Substitutions in an antibody Fv designed against urease subunit gamma

The target was urease subunit gamma from the Terrabacteria group: MQLTQREQEKLLIFVAAELARKRQQRGLKLNYPEAMAILTAEIMEAARDGRSVAEIMTFGTTILRREDVMDGIAEMITDVQVEATFPDGTKLVTLHDPIQE

The starting Fv, with heavy (HC) and light (LC) chains each numbered sequentially, was: VH: QVQLQQSGPRLVRPSQTLSLTCAISGDSVTDSYSAWSWIRQSPSRGLEWLGRTYFYAKAKNDYAVSVKSRITVNPDTSRNQFTLQLNSVTPEDTALYYCARSKGEGYRPPHGPFDYWGQGTLVTVSS VL: QSALTQPASVSGSPGQSITISCTGTSSDDVVFIGLNWYQQHPDKAPKVLLYEVNKRPSGVSSRFSGSKSGNTASLTISGLQAEDQADYHCSSLLKNFTLVFGGGTKLTVL

Co-folded model of the target and the binder:
Amino acid sequence: MQLTQREQEKLLIFVAAELARKRQQRGLKLNYPEAMAILTAEIMEAARDGRSVAEIMTFGTTILRREDVMDGIAEMITDVQVEATFPDGTKLVTLHDPIQE
Amino acid sequence: QVQLQQSGPRLVRPSQTLSLTCAISGDSVTDSYSAWSWIRQSPSRGLEWLGRTYFYAKAKNDYAVSVKSRITVNPDTSRNQFTLQLNSVTPEDTALYYCARSKGEGYRPPHGPFDYWGQGTLVTVSS
Amino acid sequence: QSALTQPASVSGSPGQSITISCTGTSSDDVVFIGLNWYQQHPDKAPKVLLYEVNKRPSGVSSRFSGSKSGNTASLTISGLQAEDQADYHCSSLLKNFTLVFGGGTKLTVL
């Protein structure tokens, strides 16, 4: 089976997030692409699980702590926008300031 | 099969430190998908989550606001156990104390349910 | 006061359905993806009934179901049985990465 370009992009996000988590478990603080990959993957999985946009925006601040990322990364990530697939269609999810603690 | 075995004194005097130990078998205190909590129960306040320790990249701790200034939860990796220390106790700290495990789902802090509990230790704080 | 509010008691007759509520107080601090339900019989540790609002662990009867509407999660017990007489607790993750329990609900089967 061939994957569409959008399906390929989602697979790459999953792989990038898994790599970022392995680096995190080795004790590395995450850089910008790594933090973004994790946040994006979490939103996509929550949407696939059928969580509402409102629920995802609420738990989005509990995904990464400030100590999980390199200095300055929390302030660089002001918005994360993801076009996510829900059971009832595709919707835009925006996390605002997701790394607060 | 995971089992949690509690130990420690059952009577503590006011102003002293309450210390309890939870020994783990069937799992590791350093498992990165598990968190290790202390929870207490009293007739007046019901169940209260006190704090936890877990390993994700490094040892981490989270404590309930109500006890944050007095509590320490420490892993002991060599003995595969974790401890509770609650300083400056008062009679209001009299409760049934449990240790418990929760599991996370990969790449976020453990938030899963408490699936294994210790047997409970009734600790009385009185003169 | 807990960030999760439960009724102090509920009652029902065998065969009926009952619902126990768990409501987050005033703010959006409760992270419902981390909301769990426990059953506790006298002199025993709590036992998981549901996790993540409505997911049922292996070995838990399908008579137990969960739902959420707005800021309130609900545990529904259908086909009520005498053995369901117990205390029921909800718990959840908060935005500050801490956990909280509701005050508990005593279920009486009449």
């Amino acid at each position: 089976m061939q994957l569409t370009q959008r399906e390929q992009e989602k697979l790459l996000i999953f792989v990038a997030a898994e790599l970022a988590r392995k680096r995190q478990q080795r004790g590395l603080k995450l850089n910008y692409p790594e933090a973004m990959a994790i946040l994006t993957a979490e939103i996509m999985e929550a949407a696939r699980d059928g969580r509402s946009v409102a629920e995802i925006m609420t738990f989005g601040t509990t995904i990464l702590r400030r100590e999980d990322v390199m200095d300055g990364i929390a302030e660089m990530i002001t918005d994360v926008q993801v076009e996510a697939t829900f059971p009832d269609g595709t919707k835009l999810v925006t996390l605002h300031d997701p790394i607060q603690e | 099969q995971v089992q949690l075995q509690q130990s420690g004194p059952r009577l503590v005097r006011p102003s002293q430190t309450l210390s309890l130990t939870c020994a783990i078998s069937g799992d590791s205190v350093t498992d990165s998908y598990s968190a290790w909590s202390w929870i207490r129960q009293s007739p007046s306040r019901g169940l209260e989550w006190l704090g936890r320790t877990y390993f994700y990249a490094k040892a981490k701790n989270d404590y309930a606001v109500s006890v944050k200034s007095r509590i320490t939860v420490n892993p002991d990796t060599s003995r595969n156990q974790f401890t509770l220390q609650l300083n400056s106790v008062t009679p209001e700290d009299t409760a049934l104390y449990y240790c418990a495990r929760s599991k996370g789902e990969g790449y976020r802090p453990p938030h899963g349910p408490f699936d294994y509990w210790g047997q409970g230790t009734l600790v009385t704080v009185s003169s | 006061q807990s960030a999760l509010t439960q009724p102090a008691s509920v009652s029902g007759s065998p065969g009926q359905s009952i619902t126990i509520s768990c409501t987050g107080t005033s703010s959006d601090d409760v992270v419902f993806i981390g909301l769990n339900w426990y059953q506790q019989h006298p002199d025993k540790a709590p036992k998981v009934l549901l996790y993540e609002v409505n997911k049922r662990p292996s070995g838990v009867s399908s008579r137990f179901s969960g739902s959420k509407s707005g800021n309130t999660a609900s545990l529904t017990i259908s086909g009520l049985q005498a053995e369901d007489q117990a205390d029921y607790h909800c718990s959840s993750l908060l935005k500050n990465f801490t956990l909280v329990f509701g005050g508990g609900t005593k279920l009486t089967v009449l």

Every verdict on binding came from a predicted rating of the interface, and the structures too were computed rather than measured.

The first mutant, HC Y56→S/HC R108→E/LC L93→R, scored below the starting design. HC Y56 had lain against target Q24 and Q25, hydrogen-bonding to Q24, while HC R108 had formed a salt bridge with target E42 and LC L93 had rested on target T62. The mutant could not be placed reliably. A glutamate facing target E42 would plausibly be repelled, but the three effects could not be separated.

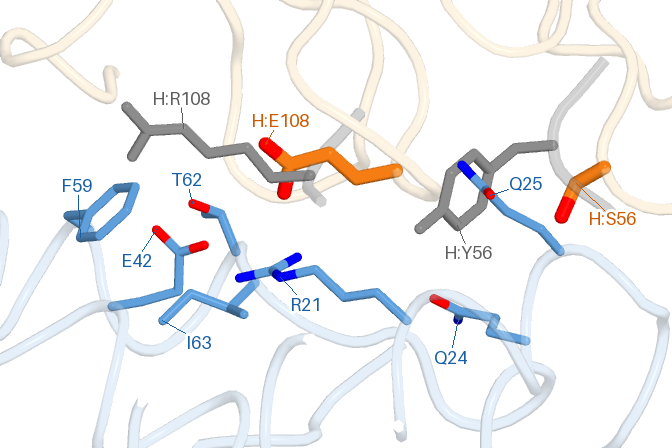
HC Y56→S and HC R108→E, with old side chains gray, new ones orange, and target residues, including Q24, Q25 and E42, blue. The close-ups each come from a single predicted structure, whose polar contacts are dashed; the text counts only contacts that most of the models share.

HC K60→R raised predicted affinity and became the current lead. Like the lysine, this CDR-H2 arginine formed salt bridges with target E67 and D68, although it also came near the positive target R65. Elsewhere, HC K58 gained a salt bridge to target E67 and LC V31 met target T58. The broader charged group of arginine may have suited the acidic pair better.

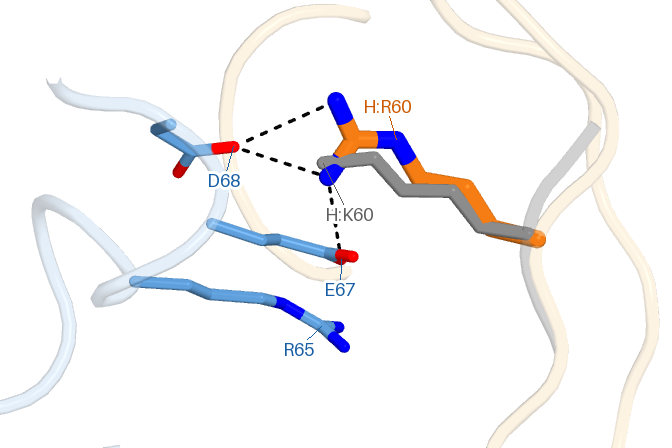
HC K60→R beside target R65, E67 and D68.

With LC F97→V, predicted affinity fell sharply. The CDR-L3 phenylalanine had packed against target T62, R65 and E101, and no dependable model of the mutant complex emerged. Valine is also hydrophobic, but was probably too short to cover the same surface.

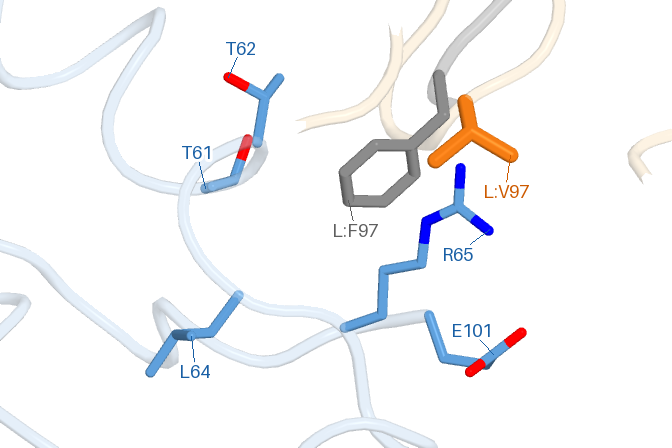
LC F97→V near target T62, R65 and E101.

HC Y107→H/LC K55→E/LC F97→W was a much poorer predicted binder than the current lead. HC Y107 in CDR-H3 had leaned on target R21 and hydrogen-bonded to target E42, and LC K55 had sat near the similarly charged target R51. The new arrangement was uncertain. Any charge relief from the glutamate may have been outweighed by the shorter histidine, or by a bulkier ring against target T62 and R65.

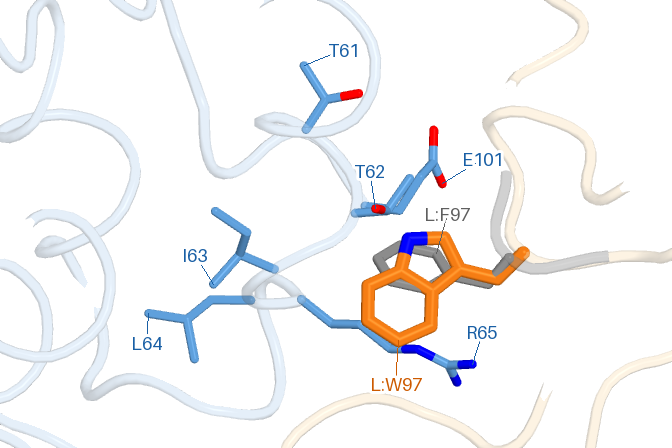
LC F97→W with target T62, R65 and E101.

On its own, LC K55→W underperformed in silico. It removed the CDR-L2 positive charge beside target R51, which might have seemed favorable, yet gave no trustworthy binding geometry. The old contact did not explain the loss.

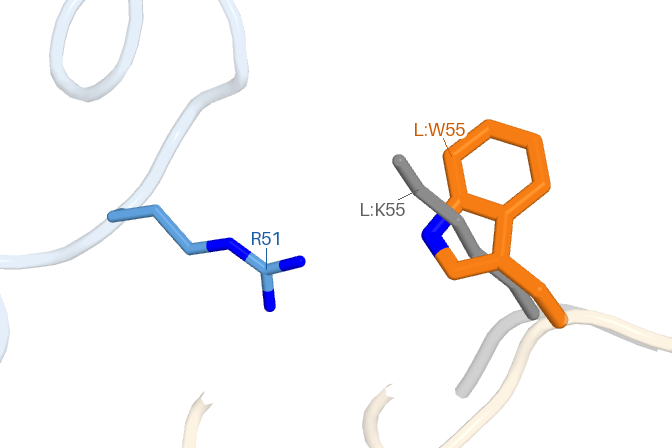
LC K55→W beside target R51.

HC Y56→F/HC P109→I/LC V30→T was predicted to be harmful. Phenylalanine lacks the hydroxyl with which HC Y56 could hydrogen-bond to target Q24. HC P109 and LC V30 had only grazed target T62 and T58, respectively, although replacing a proline can also loosen a loop. With the mutant's placement unresolved, the cause remained open.

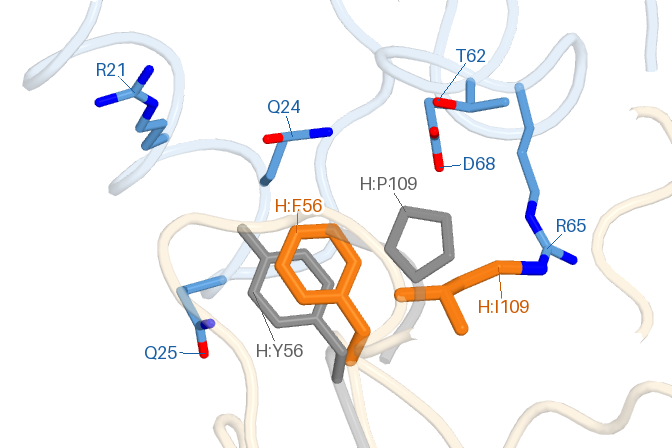
HC Y56→F and HC P109→I with target Q24, Q25 and T62.

HC Y54→F/HC A57→G/HC G106→A scored above the current lead and replaced it, carrying HC R60 forward. HC F54 gave up the tyrosine's hydrogen bond to target R65 and merely brushed that residue. HC G57 made a backbone-to-backbone hydrogen bond with target Q25, which the alanine had hardly reached. HC A106 made a backbone hydrogen bond to target R21, where the glycine had had no consistent contact. HC S32 also settled against target Q25 and HC R60 against target E67, while the contacts gained earlier by HC K58 and LC V31 disappeared. Small adjustments of the loop backbones may have improved the fit, but no single substitution could be credited.

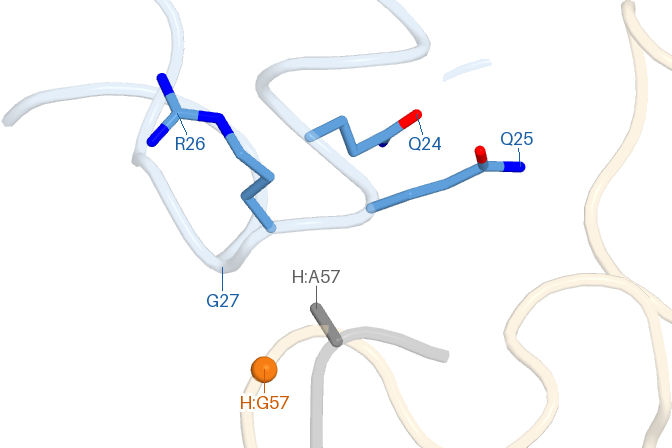
HC A57→G alongside target Q24, Q25, R26 and G27.

With LC G34→L, predicted affinity fell. The CDR-L1 glycine had made no lasting contact, whereas the leucine packed against target F59, so the contacts alone did not account for the result. The loop may have needed glycine's small size or backbone freedom more than extra packing.

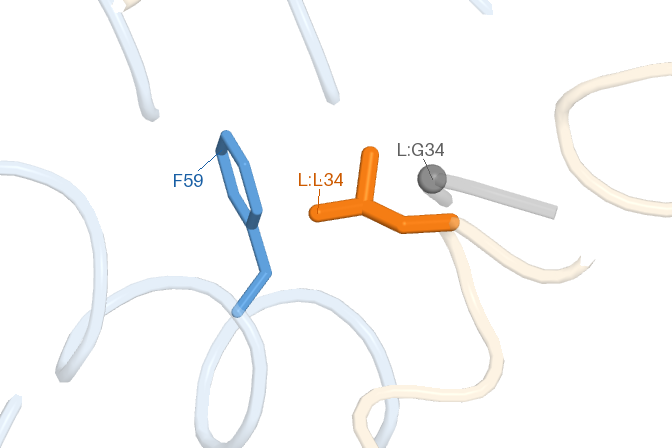
LC G34→L next to target F59.

HC R108→V scored far below the current lead. This CDR-H3 arginine had lain against target F59 in the lead and had paired with target E42 in the starting design. The mutant found no convincing position on the target, perhaps because valine offered neither the reach nor the charge.

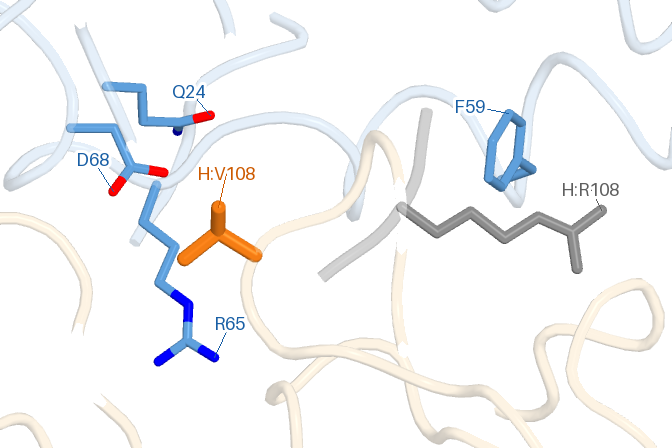
HC R108→V overlaid on the earlier design's pose, with target Q24, F59, R65 and D68.

HC S32→L/HC Y56→R/LC K95→D was predicted to be very harmful. HC S32 had contacted target Q25, HC Y56 had covered target Q24 and Q25, and LC K95 had skimmed target T58, T61 and T62. Crowding around the glutamines was one possible cause, but the new contacts could not be established.

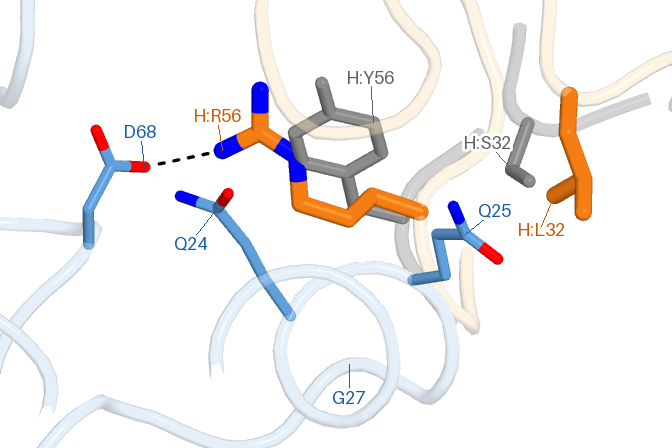
HC Y56→R and HC S32→L near target Q24, Q25 and G27.

HC Y33→E/HC P109→Q/LC L94→H was predicted to be harmless, scoring about level with the current lead, and was not kept. HC E33 lost the tyrosine's packing against target Q25, HC Q109 lost the proline's faint contacts, and LC H94 touched target T62 as lightly as the leucine had. The Fv shifted, bringing HC F54 onto target R65 and HC R108 into a salt bridge with target E18, though also near target R21. Packing by HC S32, HC R60 and LC V31 was lost, so gains and losses apparently cancelled.

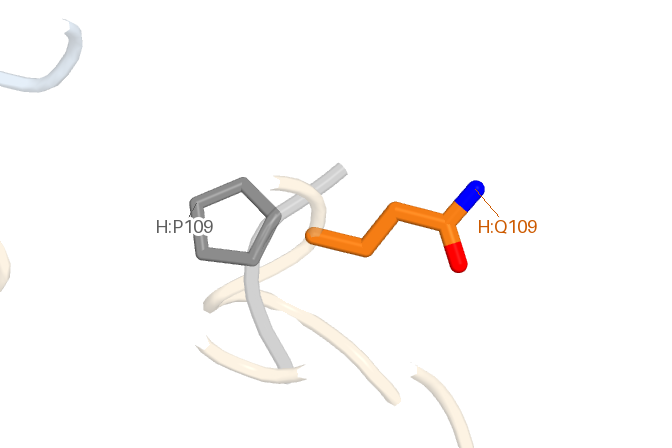
HC P109→Q with the old binder overlaid on the new pose and no target residue near enough to draw.

For HC R60→K/HC A106→W/LC F97→R, predicted affinity dropped steeply. HC K60 kept the salt bridge to target D68 but not to E67, and HC W106 exchanged the backbone hydrogen bond to target R21 for packing against target E45. LC R97 still lay on target T62 and R65, but lost target E101 and put a positive charge beside R65. HC S32 also left target Q25, and LC E52 lost its backbone hydrogen bond to target R51. The earlier single mutants made both HC 60 and LC 97 likely contributors.

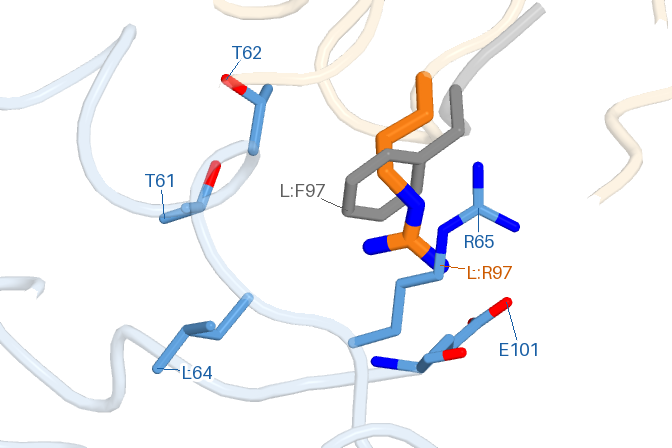
LC F97→R among target T62, R65 and E101.

HC Y56→F/LC I33→A/LC F97→V underperformed badly in silico. Its bound structure was unclear, but alanine removed most of the side chain that LC I33 had laid against target R51 and F59. LC F97→V had already caused a large loss alone, so little could be concluded about LC 33, or about phenylalanine facing target Q24 and Q25.

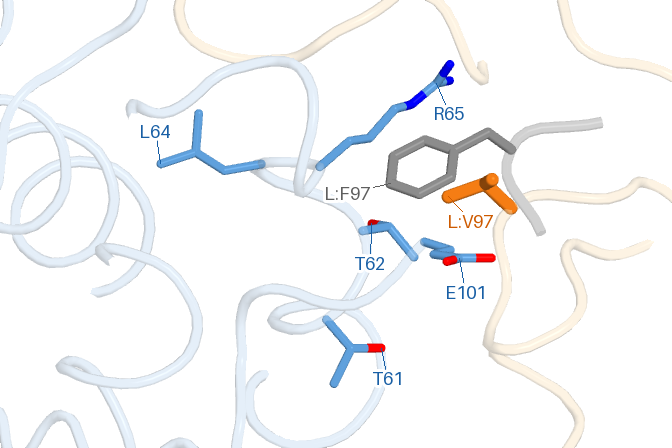
LC F97→V with target T61, T62, R65 and E101.

HC Y56→H/HC Y107→R/LC F97→E proved a far poorer predicted binder. It altered the rings that had covered target Q24 and Q25, target R21 and E42, and target T62, R65 and E101, respectively, and yielded no reliable complex. The arginine may have been repelled by target R21. The glutamate, although opposite in charge to target R65, probably could not replace the phenylalanine's packing.

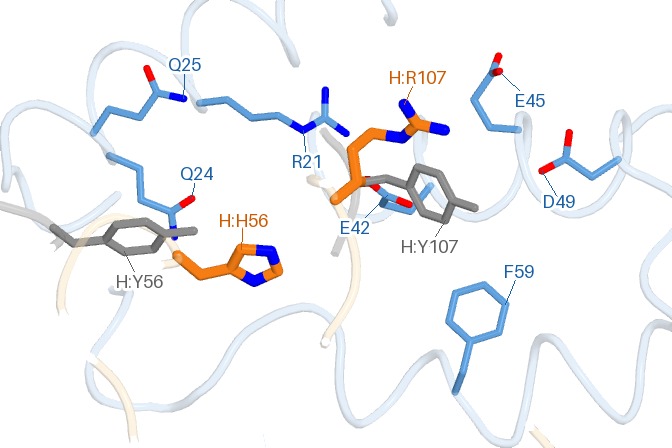
HC Y107→R and HC Y56→H with target R21, Q24, Q25 and E42.

HC Y33→R/LC I33→Y/LC L94→P scored below the current lead. HC R33 no longer held target Q25, and LC P94 lost a marginal contact with target T62. LC Y33 stayed on target F59 and hydrogen-bonded to target T62, but gave up target R51. As the Fv moved, HC F54 gained packing against target R65, while HC S32 and LC V31 came away from target Q25 and F59. The new contacts seemingly did not repay the lost ones.

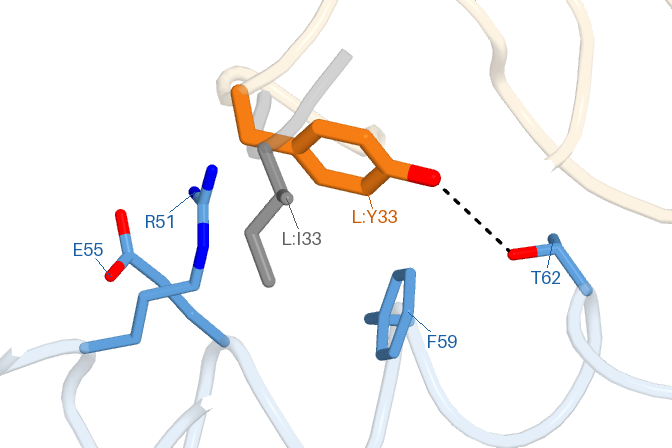
LC I33→Y near target R51, E55, F59 and T62.

LC V31→W was predicted to be strongly harmful. The CDR-L1 valine had sat against target F59. The mutant could not be positioned with confidence, but tryptophan was plausibly too large for that space.

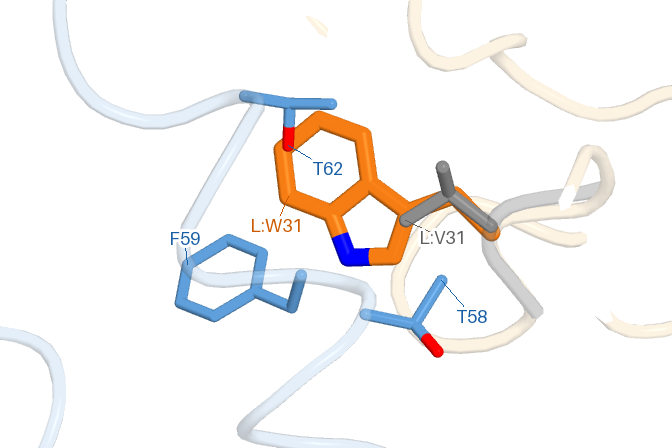
LC V31→W overlaid on the earlier design's pose, with target T58, F59 and T62.

With HC Y56→L/HC K103→R/HC P110→V, predicted affinity rose greatly, and the mutant became the current lead. HC L56 preserved the packing against target Q24 and Q25, so that contact did not require a ring. HC R103, like the lysine, had no stable target contact, and HC V110 just reached target R65, which the proline had not. Elsewhere, HC F54 packed against target R65 and HC H111 against target F59, although HC E105 approached the similarly charged target D49. Removing the proline may have let CDR-H3 settle differently, but none of these substitutions was tested alone.

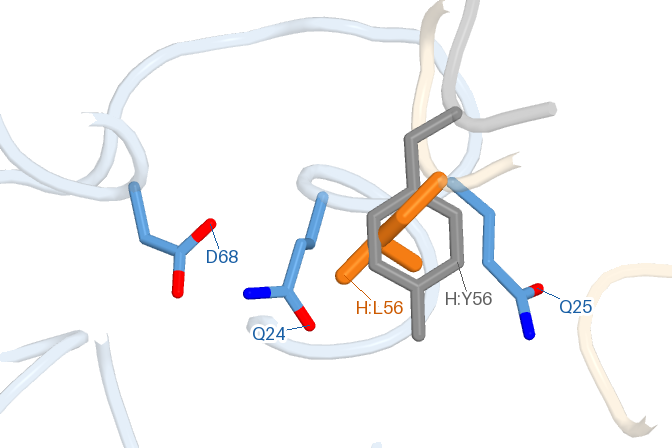
HC Y56→L with target Q24, Q25 and D68.

The best design overall, a far better predicted binder than the start, carried HC Y54→F/Y56→L/A57→G/K60→R/K103→R/G106→A/P110→V and an unchanged LC: VH: QVQLQQSGPRLVRPSQTLSLTCAISGDSVTDSYSAWSWIRQSPSRGLEWLGRTFFLGKARNDYAVSVKSRITVNPDTSRNQFTLQLNSVTPEDTALYYCARSRGEAYRPVHGPFDYWGQGTLVTVSS VL: QSALTQPASVSGSPGQSITISCTGTSSDDVVFIGLNWYQQHPDKAPKVLLYEVNKRPSGVSSRFSGSKSGNTASLTISGLQAEDQADYHCSSLLKNFTLVFGGGTKLTVL

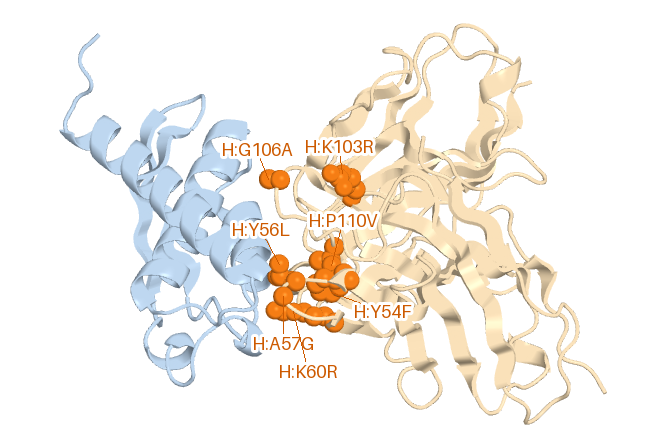
The whole final complex, with the target pale blue, the binder pale orange, and side chains that differ from the start as orange spheres.

On this target, the predictions favored close packing over F59, T62 and R65. LC F97 covered target T62 and R65, and every mutant that replaced it scored far lower, although only valine was tested alone. Compact hydrophobic side chains at LC V31 and LC I33 suited target F59, as did HC H111, while HC F54 lay on target R65. In CDR-H3, the favored residues were the aromatic HC Y107, finally against target E18 and R21, and the long, positive HC R108, spanning target E42 and F59.

Around that packing, the models favored complementary charge: arginine over lysine at HC 60 for target E67 and D68, with HC D62 and LC E52 retained opposite target R65 and R51. Leucine at HC 56 and glycine at HC 57 fitted target Q24 and Q25, though they, like HC A106 and HC V110, were supported only as parts of combinations. The predictions argued against adding bulk at LC 31, LC 34 or LC 55, against shortening HC R108 or LC F97, and against assuming that an extra contact meant a better design.